# Interface report: a 65-residue minibinder against a DUF985 domain-containing protein

The target is a DUF985 domain-containing protein from a sordariomycete fungus, possibly one domain of a longer chain.

Target sequence: MGELVNSEPDLGTIKPSFTSSSEPENSQSKSLIEALSLDPHIEGGYFRQTDTNPTTIPSPYSSEALSHETLTLSGPAREGYRADTRRLSTTIYYLLTPRHSQGNFHRNRSRVIHTLHRGRGRYVLIHPNGCIESFIVGNAVERGERIQWIVEGDVWKASYLLPNEPDTSHEPNREETGGLLISETVVPGFEYHDHAFLTQEGIRELLKEEQARELDWLVRRSE

Starting minibinder sequence: MIDLAEISFSEAFKLAMRADKLPSDEGERRLAEIEAQIDGSAYPPYQKARLRKEIEDVRKALARR

The two are predicted to dock like this:
Amino acid sequence: MGELVNSEPDLGTIKPSFTSSSEPENSQSKSLIEALSLDPHIEGGYFRQTDTNPTTIPSPYSSEALSHETLTLSGPAREGYRADTRRLSTTIYYLLTPRHSQGNFHRNRSRVIHTLHRGRGRYVLIHPNGCIESFIVGNAVERGERIQWIVEGDVWKASYLLPNEPDTSHEPNREETGGLLISETVVPGFEYHDHAFLTQEGIRELLKEEQARELDWLVRRSE
Amino acid sequence: MIDLAEISFSEAFKLAMRADKLPSDEGERRLAEIEAQIDGSAYPPYQKARLRKEIEDVRKALARR
């Protein structure tokens, strides 16, 4: 009996569950955005900075920004940024909605701890060696869905919204889900200097041509 | 009177998002007022892009009513 062929996920299952639309956000998603004062996020979806630990440590990172593209998009460094220190930790809420259903591939130098609050989604990780990992985040823990997950530094990460209940063969009803709501804790704390988006060239360098084509829809488009 | 120099991006985004609750002509006037000021605002480029996208989508929704 031969060993199992390839432990990587079946990329045929990694497809969007929600299509782009010019419809407004549904009422459930709007309620969350309003109640939590969420704003559009650079990676897609919405977020709110919920904590910035006042304690700092010497930065474990190079003083060089990881990506000039990120800094061009994010604008001037925040007031009080210092290249030689980092906050001990920072936290956000992060929301994907049916209308803004994707967090594009990116990496952070820091470790990120994620906690589920509502909804269901899929995470796709590309490790520096090109290994692909995929898992569902959601409340069905008895079926292997995760309610807490950790992404180590320098791992490429993307995410997208899934329907709350198993799809019975039809498009998800947008009025039935308010989105995927999570918390992220970043250790050491988040700075744009430690962030980069995966480029189309980058994914083609990391993955085989077919794999790169299957995952391209999660790559941020230049604009 | 909306003035992007005097309000945060979060406030501007919420005003655009809520324009779909207004009568179509009033909603479009609000969106146009915000849109005219985006290029001159101090908001980061990604915020300007997301605000433009929101305006575009709400405008289409208003036009379909």

Every structure and every verdict on binding below is a computed prediction from a modelled interface, and nothing here has been measured.

## The site

The binder lies across a patch built from several parts of the target: a helix carrying K30, I33 and E34, a strand with D39, P40 and H41, and loops that contribute S21 to E25, S37, L38, R99 and H100. The patch mixes charge with nonpolar surface. K30 and R99 are basic, E23, E34 and D39 are acidic, and I33 and P40 offer greasy contact.

In the starting model, binder helix 1 covers the target helix and strand. F9 and F13 pack on P40, K14 pairs with D39, and M17 rests on I33 and E34. Binder helix 3 reaches the loops, where E54 and D57 pair with R99 and R64 pairs with E23. Both chains have a Y46, so each mention says which is meant.

Each step below tests a pair of swaps on the baseline, the best design so far.

## Helix 1 over the target helix and strand

Step 1 tests S10R + P44G. On the binder, S10 sits in helix 1 and hydrogen-bonds to target D39, while P44, in the loop before helix 3, packs on target S74. The pair is predicted to be harmful, so the baseline stays as it was. R10 does gain a salt bridge with D39 and contacts with S37 and R48, but K14 loses its own salt bridge with D39, and G44 touches nothing steadily. Perhaps the new arginine displaces K14 from their shared acidic partner, though P44G may also contribute.

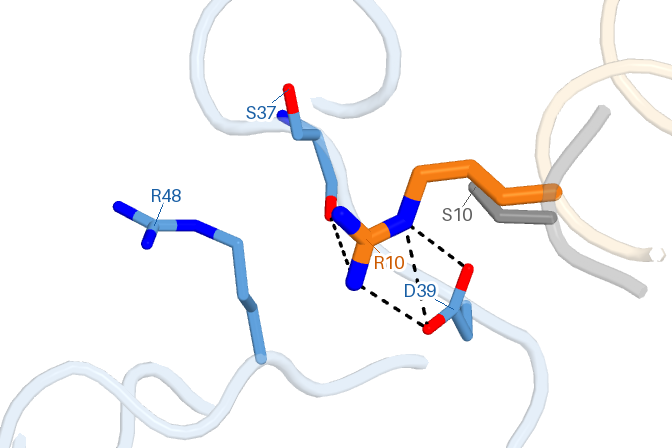
Close-up of S10R with target residues S37, D39 and R48; the old side chain is gray, the new one orange and the target blue. Dashes in these pictures mark polar contacts in a single prediction; the text goes by what most predictions agree on, which may be fewer bonds.

Step 2 tests R18F + E28L. R18, on helix 1, forms a salt bridge with target E34; E28, on helix 2, has no steady contact with the target. This pair is predicted to be helpful, and both swaps enter the baseline. F18 packs on K30 and E34, and neighboring M17 now packs on K30 and bonds to it through its backbone. The broad aromatic surface may repay the lost salt bridge, but L28 still touches nothing, and its share of the gain is unknown.

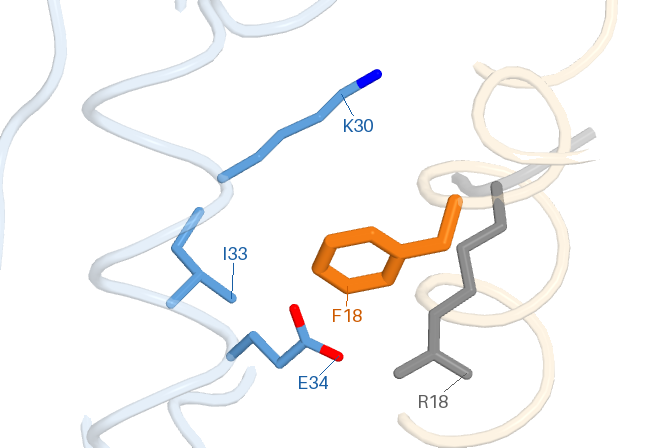
Close-up of R18F with target residues K30, I33 and E34.

Step 3 tests F9M + M17E. F9 packs on target P40. M17 packs on K30, I33 and target Y46, and its backbone hydrogen-bonds to K30. Together the swaps are predicted to be strongly harmful, and the baseline is kept. M9 still reaches P40, but E17 makes only slight contact with P24 and K30, the whole pose shifts, and K14 loses its hold on L38 and D39. A likely reason is that a charged side chain is a poor substitute for methionine against I33 and Y46.

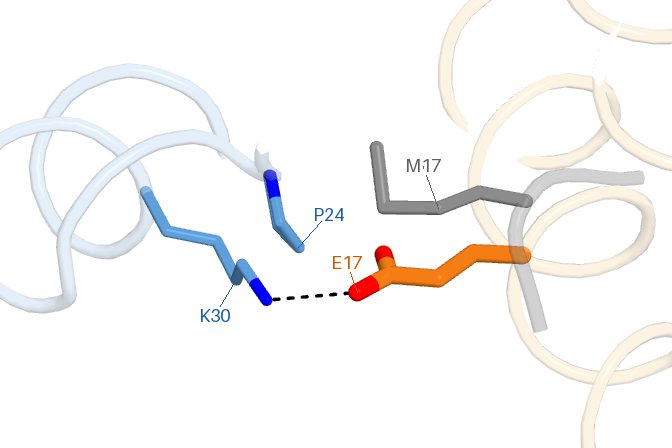
Close-up of M17E with target residues P24 and K30, the old binder laid onto the new pose.

## K14, F18 and the charged face of helix 3

Step 4 tests K14I + R64Y. The K14 side chain hydrogen-bonds to the backbone of target L38 and forms a salt bridge with D39; R64, near the end of helix 3, pairs with E23. The prediction is strongly harmful, and neither swap is kept. I14 packs on E34 instead, and Y64 finds no steady partner. Both replacements are uncharged, so two salt bridges disappear at once, which probably accounts for much of the loss.

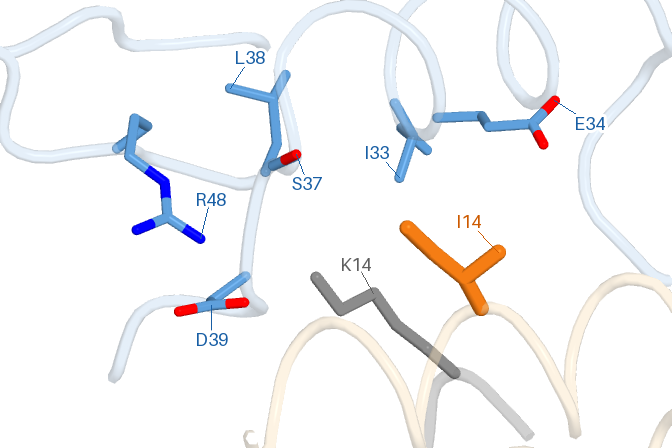
Close-up of K14I with target residues I33, E34, S37, L38, D39 and R48.

Step 5 tests F18G + E54Y. F18 packs on K30 and E34, and E54, on helix 3, forms a salt bridge with R99. Removing both is predicted to be strongly harmful, so the baseline does not change. G18 has no side chain to offer, Y54 only grazes E25 and target Y46, and the pose moves, costing K14 its contacts with L38 and D39. The step strips away an aromatic contact and a charge pair together, and cannot say which matters more.

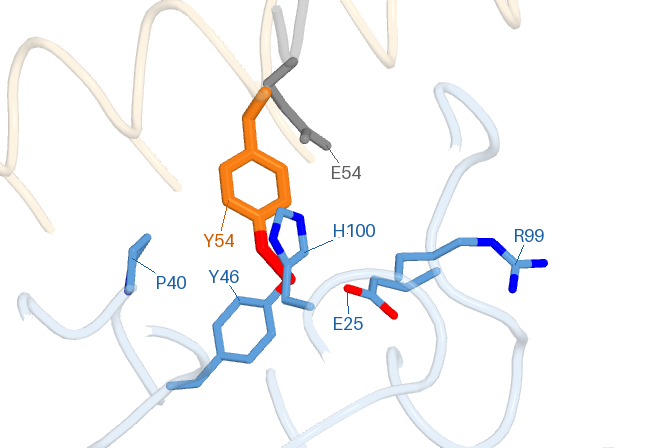
Close-up of E54Y with target residues E25, P40, Y46, R99 and H100.

Step 6 tests K14Q + M17Q. The baseline contacts at stake are K14's with L38 and D39, and M17's with K30, I33 and target Y46. This pair too is predicted to be strongly harmful and is dropped. The model settles on no reliable placement, so no new contacts can be read. Glutamine is neutral where K14 faced an acid and polar where M17 met nonpolar surface, which may explain the result.

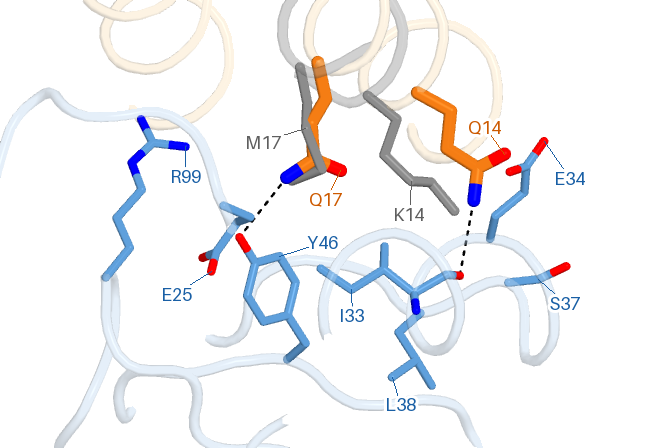
Close-up of K14Q and M17Q with target residues E25, I33, E34, S37, L38, Y46 and R99.

Step 7 tests K53R + R64S. K53, on helix 3, lies lightly against S21, S22 and R99, while R64 holds E23 by a salt bridge. The exchange is predicted to be harmless, with no real change either way, and the baseline stands. R53 hydrogen-bonds to the backbone of S21 but sits near the like charge of R99; S64 makes no steady contact. Either the R64 salt bridge adds little, or the new bond from R53 offsets its loss.

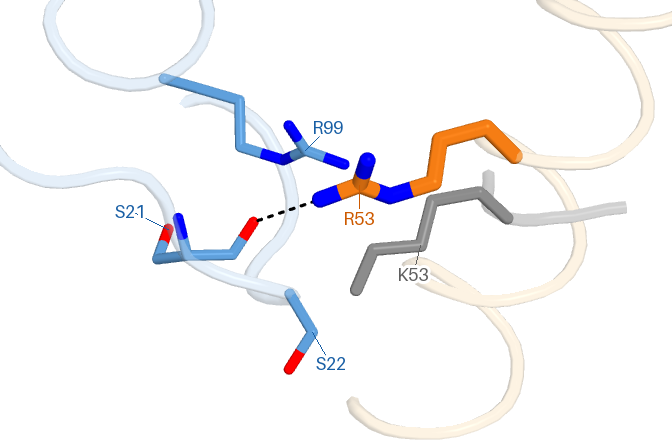
Close-up of K53R with target residues S21, S22 and R99.

## F13 beside P40, and helix 3 at the loops

Step 8 tests F13W + A61N. F13 packs on target P40 from helix 1, and A61 packs on P24 from helix 3. Despite their modest look, the swaps are predicted to be strongly harmful and are not carried forward. W13 actually touches more of the target (I33, P40 and Y46), and N61 stays on P24. Around them, M17 loses target Y46 and R50 loses its bond to the backbone of H41. Tryptophan's extra bulk may disturb these neighbors, but the contacts alone do not settle it.

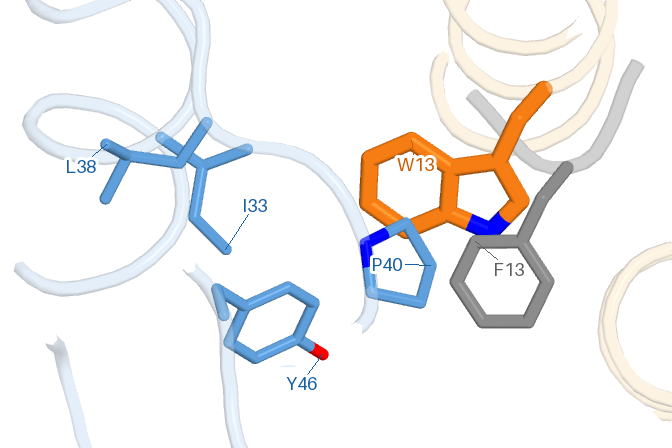
Close-up of F13W with target residues I33, L38, P40 and Y46.

Step 9 tests F13Q + R64Y, again replacing the phenylalanine on P40 and the arginine paired with E23. The forecast is strongly harmful, and the baseline remains. No dependable pose emerges, so the new contacts are unknown. Glutamine lacks the aromatic surface that F13 lays on P40, a plausible cause, although R64Y changes at the same time.

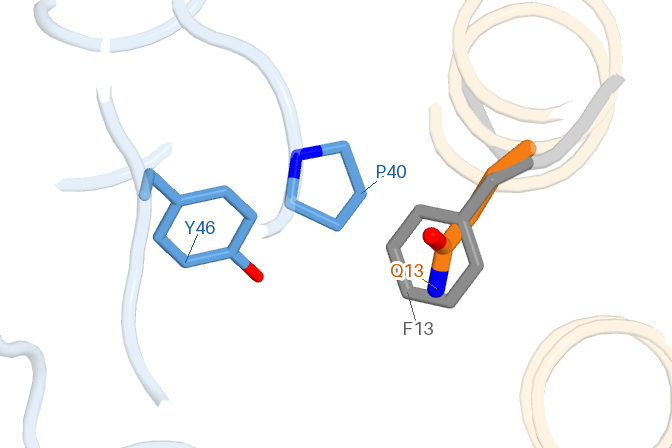
Close-up of F13Q with target residues P40 and Y46.

Step 10 tests R50M + K53Y. On helix 3, the R50 side chain hydrogen-bonds to the backbone of H41, and K53 lies lightly against S21, S22 and R99. The pair is predicted to be harmful, and it is set aside. M50 packs on P40 and Y53 on H100, but the bond to H41 is gone, as is the salt bridge between K21 and E34. Methionine cannot replace arginine's hydrogen bond, which may outweigh the added packing.

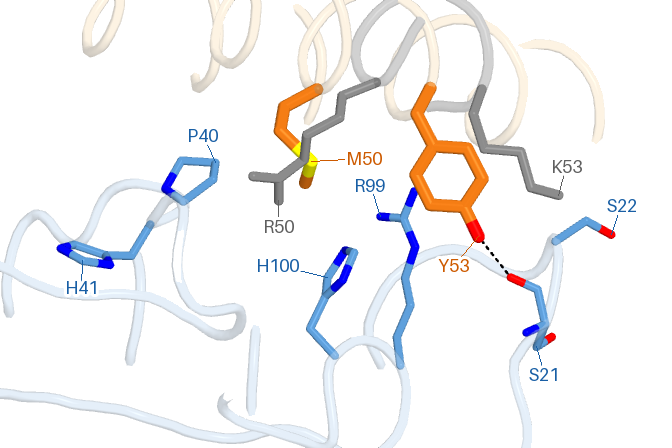
Close-up of R50M and K53Y with target residues S21, S22, P40, H41, R99 and H100.

Step 11 tests F18R + R64H. The first swap puts the starting residue back at position 18, where F18 packs on K30 and E34; the second alters the partner of E23. Here the prediction is harmful, and F18 and R64 stay. R18 regains its salt bridge with E34, H64 has no steady contact, and the pose shifts, with M17 losing its backbone bond to K30. An arginine next to basic K30 may be less welcome than a phenylalanine.

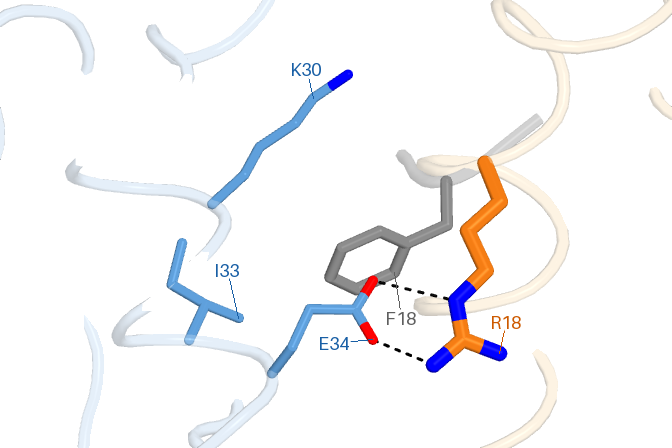
Close-up of F18R with target residues K30, I33 and E34.

## Position 10 beside D39

Step 12 tests S10Q + A61G. In the current baseline S10 packs on D39, and A61 packs on P24. The swaps are predicted to be strongly harmful, leaving the baseline untouched. Q10 keeps the packing and adds a hydrogen bond to D39, so contacts at position 10 do not explain the drop. G61 merely brushes P24, and nearby V58 leaves it. Losing nonpolar surface there is one possible reason.

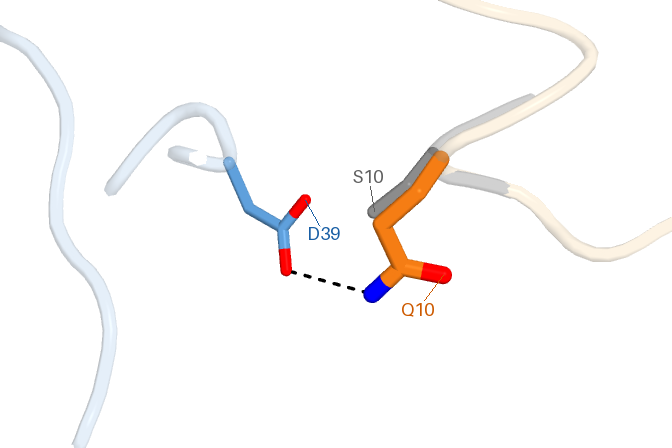
Close-up of S10Q with target residue D39, the old binder laid onto the new pose.

Step 13 tests S10G + K14F. S10 packs on D39; K14 bonds to the backbone of L38 and pairs with D39. Once more the pair is predicted to be strongly harmful, and it is rejected. The model gives no trustworthy pose to inspect. Phenylalanine carries no charge to match D39, a likely problem, though glycine at position 10 may add to it.

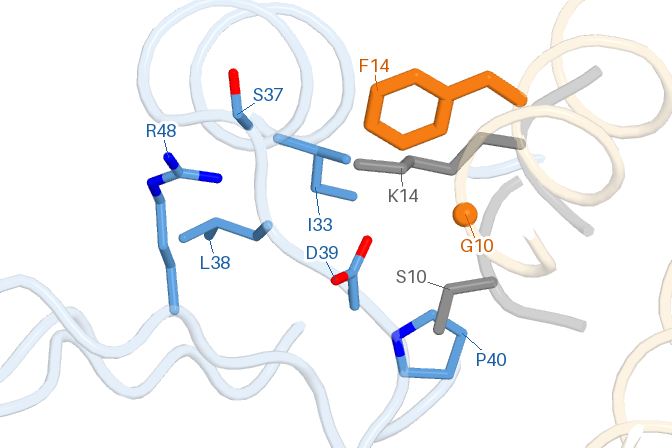
Close-up of S10G and K14F with target residues I33, S37, L38, D39, P40 and R48.

Step 14 tests S10A + K21R. S10 packs on D39, and K21, further along helix 1, forms a salt bridge with E34. Both swaps join the baseline, since together they are predicted to be helpful. A10 still packs on D39 and R21 still pairs with E34, so the listed contacts barely account for the gain. What can be said is that the small size at 10 and the positive charge at 21 are both preserved.

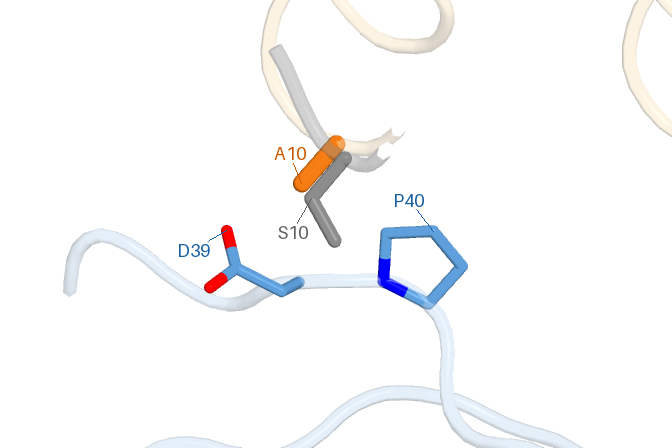
Close-up of S10A with target residues D39 and P40.

## M17 over the target helix

Step 15 tests E6K + M17L. E6, in the loop before helix 1, has no steady contact. M17 packs on E25, K30, I33 and target Y46, with a backbone hydrogen bond to K30. The outcome is predicted to be harmful, and the baseline holds. L17 keeps E25, K30 and I33 but loses Y46 and the backbone bond; K6 touches nothing. Leucine's shorter side chain may not reach as much of the surface.

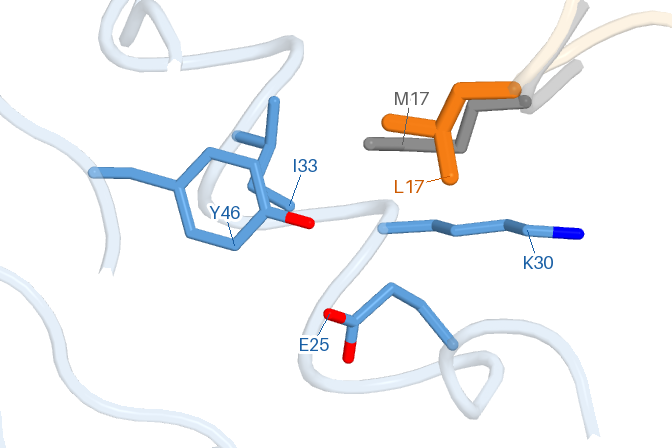
Close-up of M17L with target residues E25, K30, I33 and Y46.

Step 16 tests M17L + K53R, pairing the same change at M17 with one at K53, which rests lightly on S21, S22 and R99. This combination is also predicted to be harmful and is not adopted. L17 again loses Y46 and the backbone bond to K30, while R53 sits near R99, whose like charge offers no attraction. K53R was harmless alongside R64S, which hints that M17L carries more of the cost.

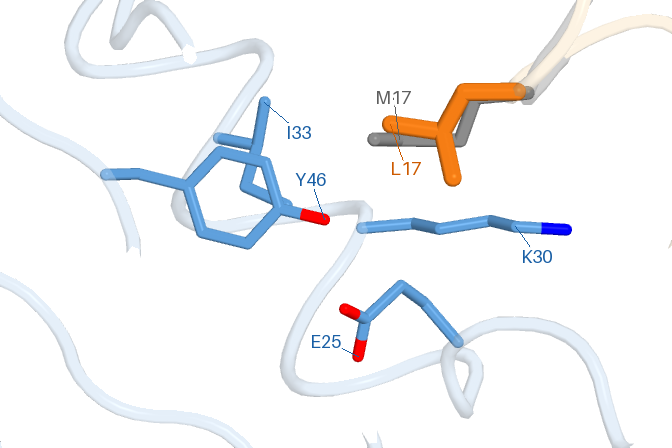
Close-up of M17L, tested with K53R, with target residues E25, K30, I33 and Y46.

Step 17 tests M17L + E33A. The methionine's contacts are as before, and binder E33, on helix 2, has no steady contact with the target. Predicted to be harmful, the pair leaves the baseline in place. L17 now holds only E25 and I33, and A33 touches nothing. The reduced contact at 17 is the likelier cause, though an indirect effect of E33A cannot be excluded.

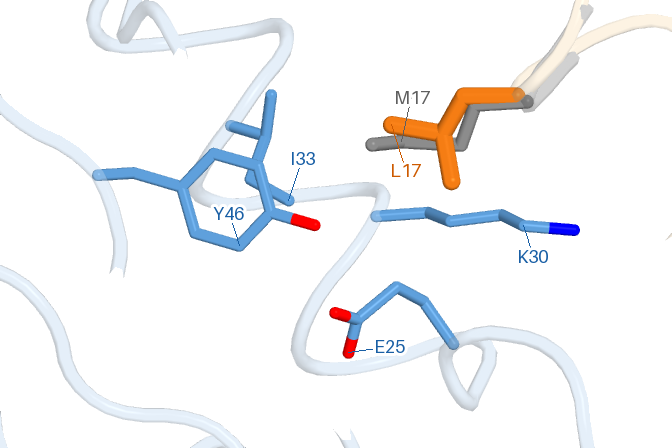
Close-up of M17L, tested with E33A, with target residues E25, K30, I33 and Y46.

## The resulting design

The best design is the baseline set at step 14, carrying S10A, R18F, K21R and E28L. Against the starting design, the four swaps together are predicted to be strongly helpful.

Final minibinder sequence: MIDLAEISFAEAFKLAMFADRLPSDEGLRRLAEIEAQIDGSAYPPYQKARLRKEIEDVRKALARR

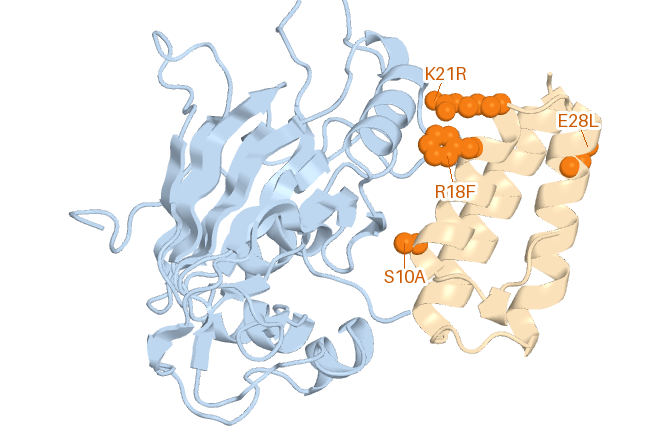
The whole final complex, with the target pale blue, the binder pale orange and the side chains that differ from the start as orange spheres.

## What this target wants from a binder

The predictions favor a helix 1 that alternates nonpolar and basic contacts. F13 should stay phenylalanine over P40, since both tryptophan and glutamine appear in strongly harmful pairs. K14 should stay basic to meet D39 and the backbone of L38; isoleucine, glutamine and phenylalanine all accompany large losses. M17 looks best as methionine, with glutamate, glutamine and leucine all in losing pairs. An aromatic at 18 is favored over arginine or glycine against K30 and E34, and a basic residue at 21 suits E34. At 10, small alanine is the best found, while arginine, glutamine and glycine belong to harmful pairs.

On helix 3, R50 is worth keeping for its bond to H41, and acidic E54 and D57 suit R99, although D57 was never varied. Small, nonpolar A61 fits P24. R64 is less certain: its salt bridge with E23 was lost without harm in one pair, but with harm in others.

The choices to avoid are neutral side chains opposite D39, polar or charged ones where M17 packs, and extra bulk at F13. Because every step changed two residues, these preferences are inferences from predictions, not isolated effects.